# Substitutions in a minibinder against an RNA 2',3'-cyclic phosphodiesterase

A histidine on a β-strand, with a threonine and aromatic side chains nearby, marked the binding site on this RNA 2',3'-cyclic phosphodiesterase from a Cloacimonadota bacterium. The starting design was a helical minibinder of 94 residues. All structures and outcomes here came from computer predictions, and none was confirmed by experiment.

Target sequence: MTQRCFIALELPQPLMQPLMRALLGFSGIKGVNWTAGHNLHLTLLFLGDVSVERIPEVAEIVEELSNTWQPISMAARGIELFPSSHPRLIWINLEAQSQEIFAMHKELIKRIRPIVPDIDTKALKLHITLGRIKRPLPVQIERRLMETPVDTQVYEYDTINLYRSQLRPQGPHYSIIKQSILQ

Starting binder: MKELDKILDELAQIDNQELKNTIKNFLGKEGGELFQAIVNARKDEGMTAKEILEKFAKDKEKLKAIFQFLSDYFEEDRFFMNKVFKALEEFLNQ

A model of the two together, with the target as the first chain:
Amino acid sequence: MTQRCFIALELPQPLMQPLMRALLGFSGIKGVNWTAGHNLHLTLLFLGDVSVERIPEVAEIVEELSNTWQPISMAARGIELFPSSHPRLIWINLEAQSQEIFAMHKELIKRIRPIVPDIDTKALKLHITLGRIKRPLPVQIERRLMETPVDTQVYEYDTINLYRSQLRPQGPHYSIIKQSILQ
Amino acid sequence: MKELDKILDELAQIDNQELKNTIKNFLGKEGGELFQAIVNARKDEGMTAKEILEKFAKDKEKLKAIFQFLSDYFEEDRFFMNKVFKALEEFLNQ
Repeated sequence: MTQRCFIALELPQPLMQPLMRALLGFSGIKGVNWTAGHNLHLTLLFLGDVSVERIPEVAEIVEELSNTWQPISMAARGIELFPSSHPRLIWINLEAQSQEIFAMHKELIKRIRPIVPDIDTKALKLHITLGRIKRPLPVQIERRLMETPVDTQVYEYDTINLYRSQLRPQGPHYSIIKQSILQ
Repeated sequence: MKELDKILDELAQIDNQELKNTIKNFLGKEGGELFQAIVNARKDEGMTAKEILEKFAKDKEKLKAIFQFLSDYFEEDRFFMNKVFKALEEFLNQ
């Protein structure tokens, strides 16, 4: 038995309200499944399939590490469509205010890889998926999305979760396996 | 190959009409119909991933396009879906 898992930071509440307000400005755009606010997150590490016997060990590692880390300061920088040539996703890019989040990513890999050998070791990309595109968008709509002003203030991210992902008709459904608070 | 069997089982257990329509919108009517045929082969006939790839091998570019689309579309599962896509590519491109 295996479950698809990933480790992610929750969006801080002060960022949630401006972001949800910006997404409401797009509600007239047809052909996008917008991510529900409670599902917005920044992925730190994709684990892939994790055997169910190993999930408690992964959860303990995340909790242990969370006790050694402080909240992470990041700022949003802009909306991007992915892939650029045939967009399927709308996401917002983040910029970290320090190198700490990249050190966290490396430490997660170091501690989890012995238990789940086949995890994603690619470089961390700081983004939050805002929506899934269900049909090609007009070019002018794509441009308006990418040119939309975003709140660029620095916010602290203090909550790290181990998630399970399951396919559903509207997109993935996420369940929190373990929630931990940084410092 | 086991990753492909797993995703086919998951797809067989959900209502795929919206996903089929999304695939049709990006890849055309034939892409949506091939996606549905793949799911039906698993759901209705119990075919393994290998049997499905063999059955639809004439449409290998469309198969690749469908699974590349799924990999891009399900971003949080992208790492797993990329393994699925690579296994499919290796089988079809030998």

Each trial was built on the running best and compared with it. Substituted positions always belong to the binder.

## Trial 1: I7→M, D77→T

I7→M in helix 1 and D77→T in helix 6 together gave a predicted gain. I7 had rested on target L167, whereas M7 made no lasting contact. D77 had formed a salt bridge with target R4 and a hydrogen bond with target S165, while T77 only grazed R4. Binder E10 now reached L167, and binder E76 settled against target R4 and F46, so removing one acid may have let its neighbours fit better. Both substitutions were kept.

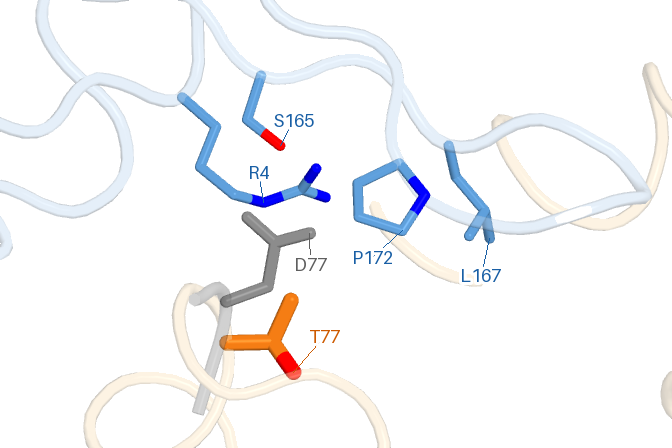
Binder D77→T near target R4, S165, L167 and P172, with the old side chain gray, the new one orange and target residues blue. The close-ups each come from a single predicted structure, whose polar contacts are dashed; the text goes by what most predictions agree on, which may be fewer bonds.

## Trial 2: D15→I, E76→W, N82→E

Loop substitution D15→I, with E76→W and N82→E in helix 6, was predicted to diminish binding greatly. E76 had hydrogen-bonded to target S165, but W76 lay against target L167 instead, and binder E75 lost its bond to target H127. I15 found no stable partner. A new salt bridge from E82 to target K122 apparently could not compensate.

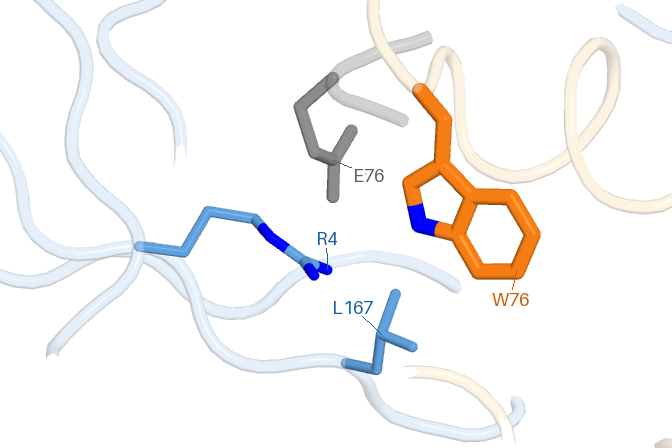
E76→W beside target R4 and L167, with the old binder superposed on the new pose.

## Trial 3: D15→I, R78→I

D15→I with R78→I in helix 6 ranked far worse. R78 had brushed target F82, I78 brushed target F46, and position 15 lost a faint contact with target P169. Such marginal contacts explained little, although binder K6 also lost its hydrogen bond to the backbone of target T2.

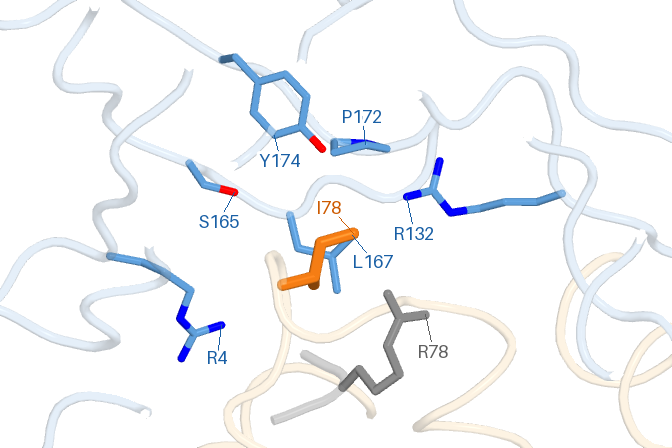
R78→I with target R4, R132, S165, L167, P172 and Y174, the old binder overlaid on the new pose.

## Trial 4: F74→D, E76→R

F74→D, in the loop before helix 6, and E76→R brought a large predicted loss. The variant could not be placed reliably on the target. F74 had covered target L167, G171 and P172, a nonpolar patch ill suited to aspartate, and R76 would have put positive charge beside target R4.

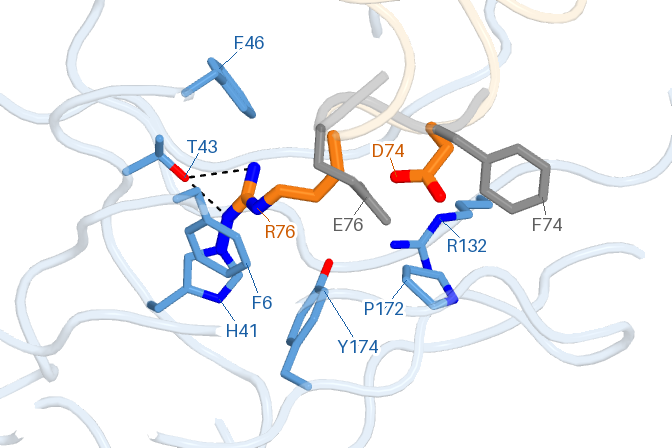
F74→D and E76→R with target F6, H41, T43, F46, R132, P172 and Y174.

## Trial 5: G31→A, A57→S, T77→D

G31→A in helix 3, A57→S in a loop and the reversal T77→D came out far behind in the prediction. Positions 31 and 57 made no consistent target contact before or after. D77 recovered its bonds to target R4 and S165, while binder E76 lost hold of both. The adjacent acids may have competed, though the other substitutions could have disturbed the fold.

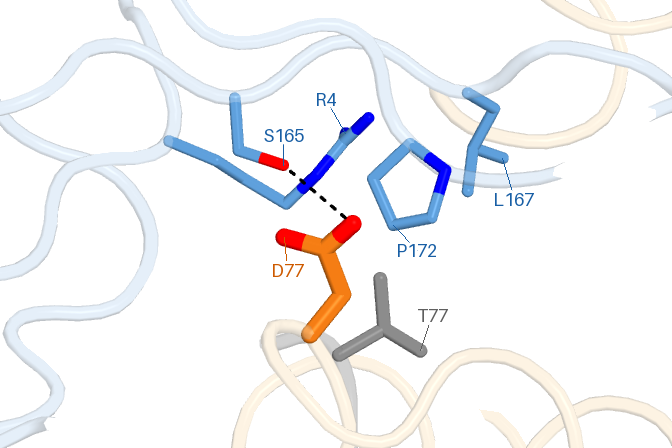
T77→D among target R4, S165, L167 and P172.

## Trial 6: I14→D, Y73→Q, K83→H

I14→D in a loop, Y73→Q in helix 5 and K83→H in helix 6 were jointly predicted to boost binding. Y73 had leaned on target R132. Q73 kept the backbone hydrogen bond to that residue and added bonds to the backbones of target R88 and I133, plausibly because an amide suits exposed peptide groups. D14 stayed against target P169 but left R168, and H83 gave up a slight touch of target D118. All three were carried forward, their separate shares unknown.

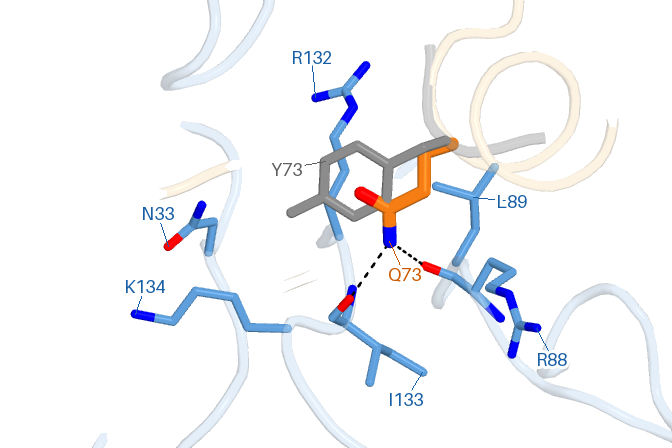
Y73→Q near target N33, R88, L89, R132, I133 and K134.

## Trial 7: E10→Q, F69→R, T77→V

E10→Q, F69→R and T77→V, in helices 1, 5 and 6, were predicted to be very harmful. The binder's placement became uncertain. Neutral Q10 could not reproduce E10's salt bridge with target R4, and R69 put a like charge where F69 had lain against target R88. T77 had only skimmed target L167.

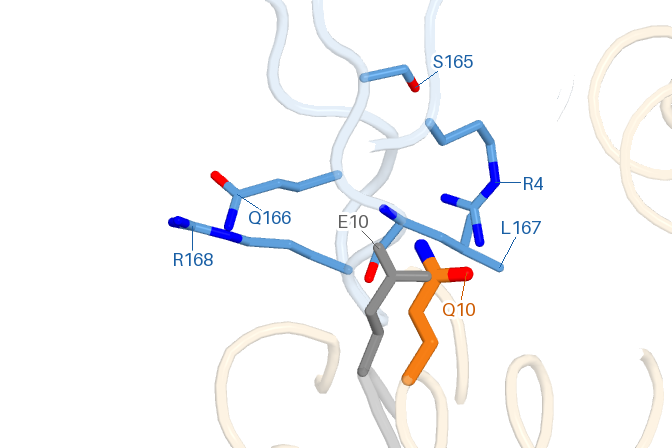
E10→Q with target R4, S165, Q166, L167 and R168, the variant superposed on the earlier pose.

## Trial 8: K2→R, T22→Q

K2→R in helix 1 and T22→Q in helix 2 ranked far worse. No dependable complex emerged. K2 had scarcely met target D49, and T22 had sat against target K134. Glutamine may have been too long there, but the contacts did not account for so large a drop.

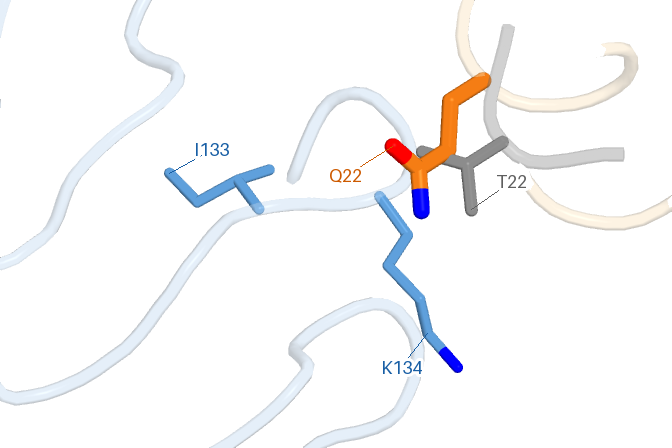
T22→Q beside target I133 and K134.

## Trial 9: F69→Y, E75→M

F69→Y with E75→M in helix 6 produced a large predicted loss. The resulting pose was unreliable. E75 had fitted against target F46 and L89 while hydrogen-bonding to target H127 and T129, bonds that methionine could hardly replace. This seemed a likelier cause than the hydroxyl added to F69, which had adjoined target R88.

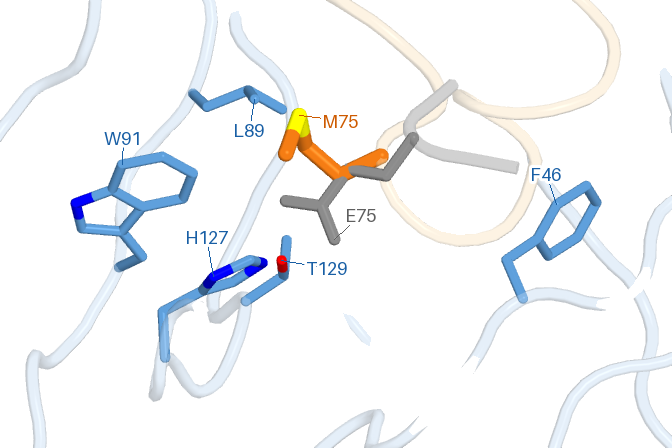
E75→M among target F46, L89, W91, H127 and T129.

## Trial 10: K6→V, E75→R

K6→V in helix 1 and E75→R were predicted to diminish binding sharply. The prediction settled on no clear arrangement. Valine could not supply K6's hydrogen bond to the target T2 backbone, and arginine put a long, positive hydrogen-bond donor where a carboxylate had met target H127 and T129.

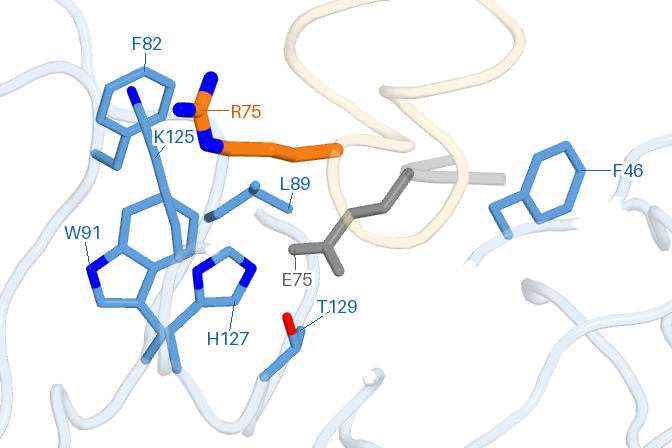
E75→R with target F46, F82, L89, W91, K125, H127 and T129.

## Trial 11: E18→D, E76→Y

E18→D in helix 2 and E76→Y fell far behind in the prediction. The docking was left in doubt. The shorter D18 may have struggled to keep E18's salt bridge with target K134, and tyrosine was probably a poor fit where E76 had nestled among target R4, F46 and S165.

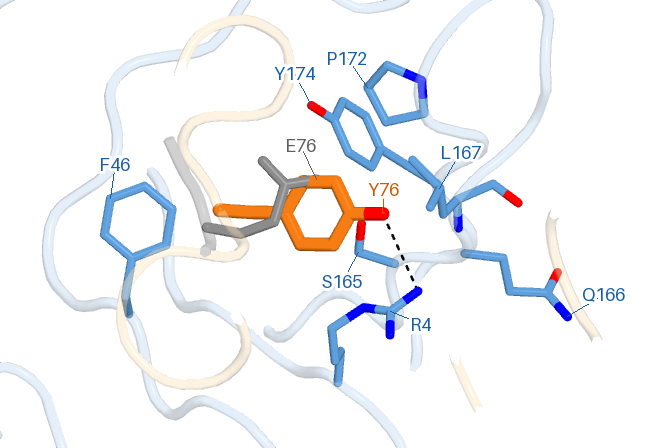
E76→Y near target R4, F46, S165, Q166, L167, P172 and Y174.

## Trial 12: L27→K, F74→T

L27→K in helix 2 and F74→T were predicted to be strongly harmful. No trustworthy binding mode remained. Threonine was likely too small to span target R132, L167 and P172 as F74 had, and K27 introduced positive charge where leucine had grazed target R88.

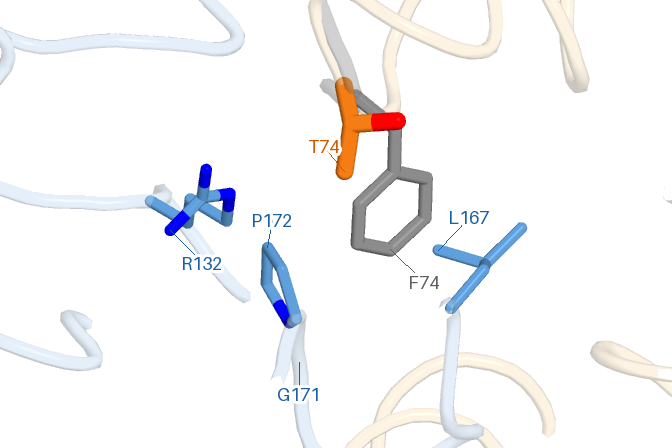
F74→T with target R132, L167, G171 and P172, the variant overlaid on the earlier pose.

## Trial 13: T22→D, E75→R

T22→D with E75→R ranked far worse. The pose was again uncertain. Aspartate might have complemented T22's neighbour, target K134, but any benefit was hidden in a variant that also removed the carboxylate bonded to target H127 and T129.

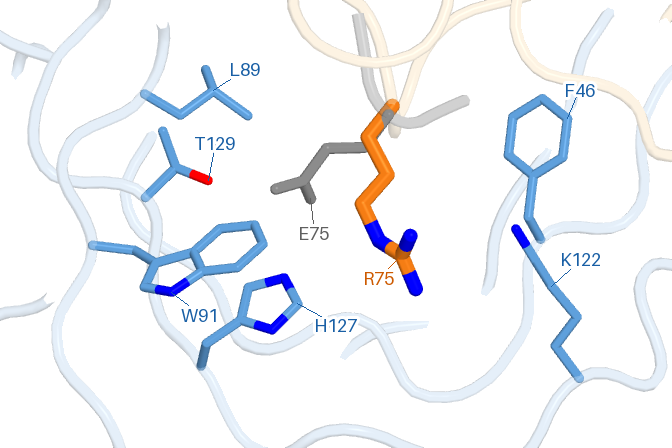
E75→R amid target F46, L89, W91, K122, H127 and T129.

## Trial 14: F79→L, F80→A

F79→L and F80→A, both in helix 6, came out ahead in the prediction. L79 retained F79's contacts with target F46, I119 and D120 but left G48. Neither F80 nor A80 engaged the target consistently. Binder R78 gained contact with F46 and a salt bridge with D120, suggesting that less bulk let the helix seat better. Both substitutions joined the running best.

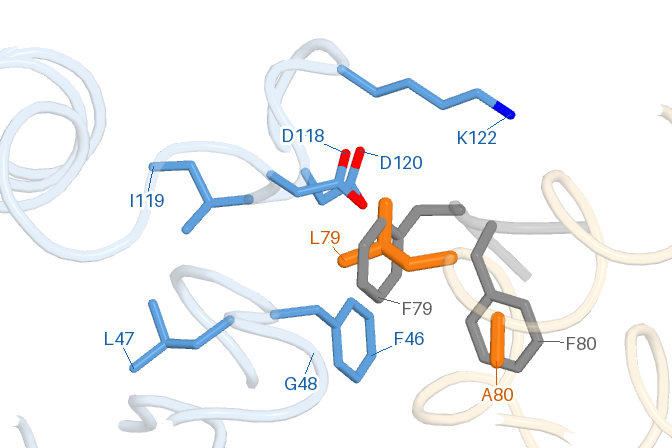
F79→L and F80→A beside target F46, L47, G48, D118, I119, D120 and K122.

## Trial 15: M7→D, Q73→W

M7→D and Q73→W gave a predicted loss. M7 had lightly touched target R4 and L167, while D7 formed a salt bridge with R4 and pressed against L167. W73 lay across target R132, I133 and K134 but lacked Q73's hydrogen bonds to the target R88 and I133 backbones. Like the earlier tyrosine, it may have traded specific bonds for less useful bulk.

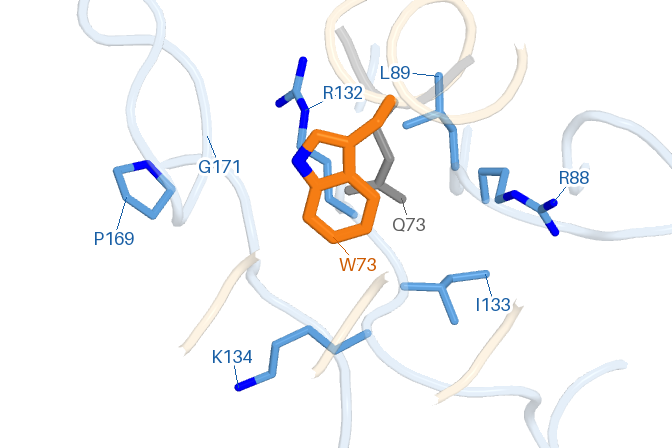
Q73→W with target R88, L89, R132, I133, K134, P169 and G171.

## Trial 16: L11→F, E76→Q

L11→F in helix 1 and E76→Q ranked far worse. F11 met target L167 as leucine had. Q76 lost E76's contacts with target R4 and S165 and only brushed its surroundings, while binder F74 slipped off target R132 and P172. Because glutamine nearly matches glutamate in shape, the missing charge was a plausible cause.

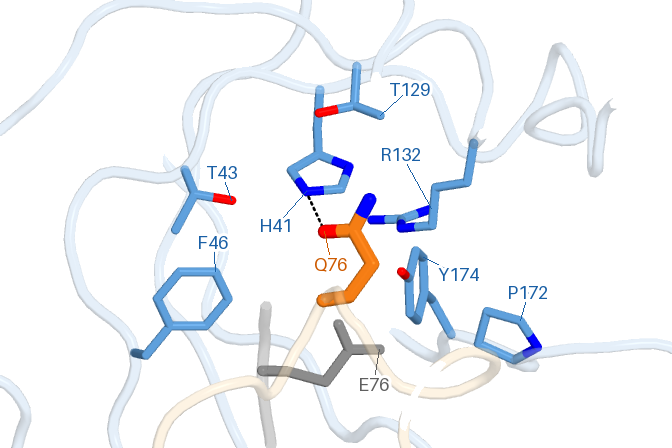
E76→Q near target H41, T43, F46, T129, R132, P172 and Y174.

## Trial 17: E10→K, L19→K, F26→H

E10→K, with L19→K and F26→H in helix 2, was predicted to be severely harmful. The complex could not be modelled convincingly. K10 reversed the charge facing target R4, and K19 replaced a nonpolar contact with target P169. The more polar H26 may have suited the broad seat of F26, across target R88 and I133 to P136, less well.

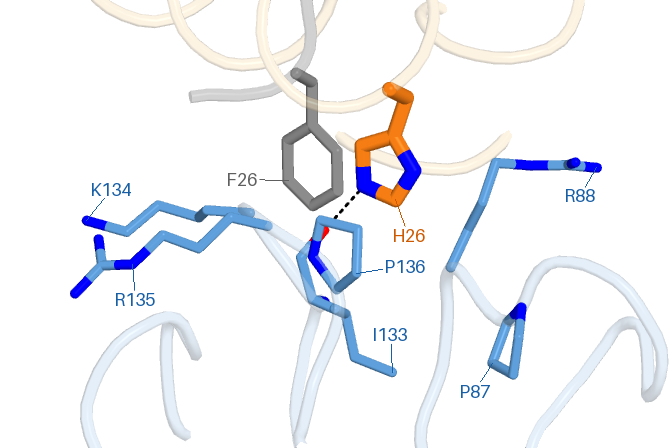
F26→H against target P87, R88, I133, K134, R135 and P136.

## The overall best

The design from trial 14 ranked far better than the start and had a confidently predicted interface. It carried I7→M, I14→D, Y73→Q, D77→T, F79→L, F80→A and K83→H.

Final binder: MKELDKMLDELAQDDNQELKNTIKNFLGKEGGELFQAIVNARKDEGMTAKEILEKFAKDKEKLKAIFQFLSDQFEETRLAMNHVFKALEEFLNQ

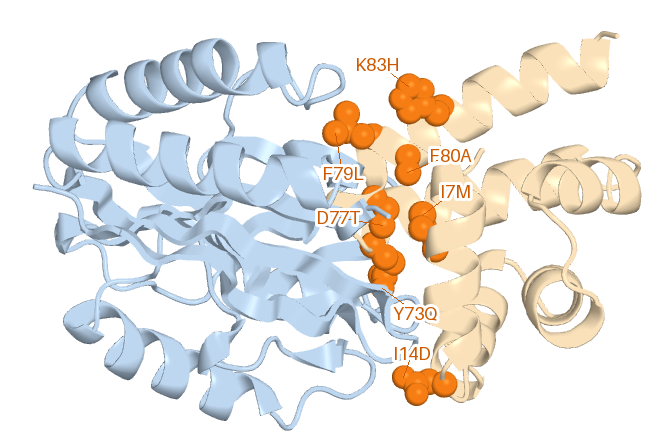
The final complex, with the target pale blue, the binder pale orange and side chains that differ from the start shown as orange spheres.

## What the target wants from a binder

The predictions favored glutamates at binder position 75 for target H127 and T129, at 76 for target R4 and S165, and at 10 for R4. Every variant replacing one ranked far worse, although no substitution was tested alone.

Around these acids, the favored design had phenylalanine at 74 over target L167 and P172, phenylalanine at 26 along target I133 to P136, and leucine at 79 against target F46. Glutamine at 73 bonded to the target backbone, and binder D14, E18 and R78 paired with target R168, K134 and D120, respectively.

The predictions disfavored variants with new positive charges facing the target's arginines, small polar residues at 74, or aromatics at 73 and 76. Extra salt bridges were no guarantee: aspartate at 7 or 77 paired with target R4, yet appeared only on the lower-ranked side of each comparison that changed it.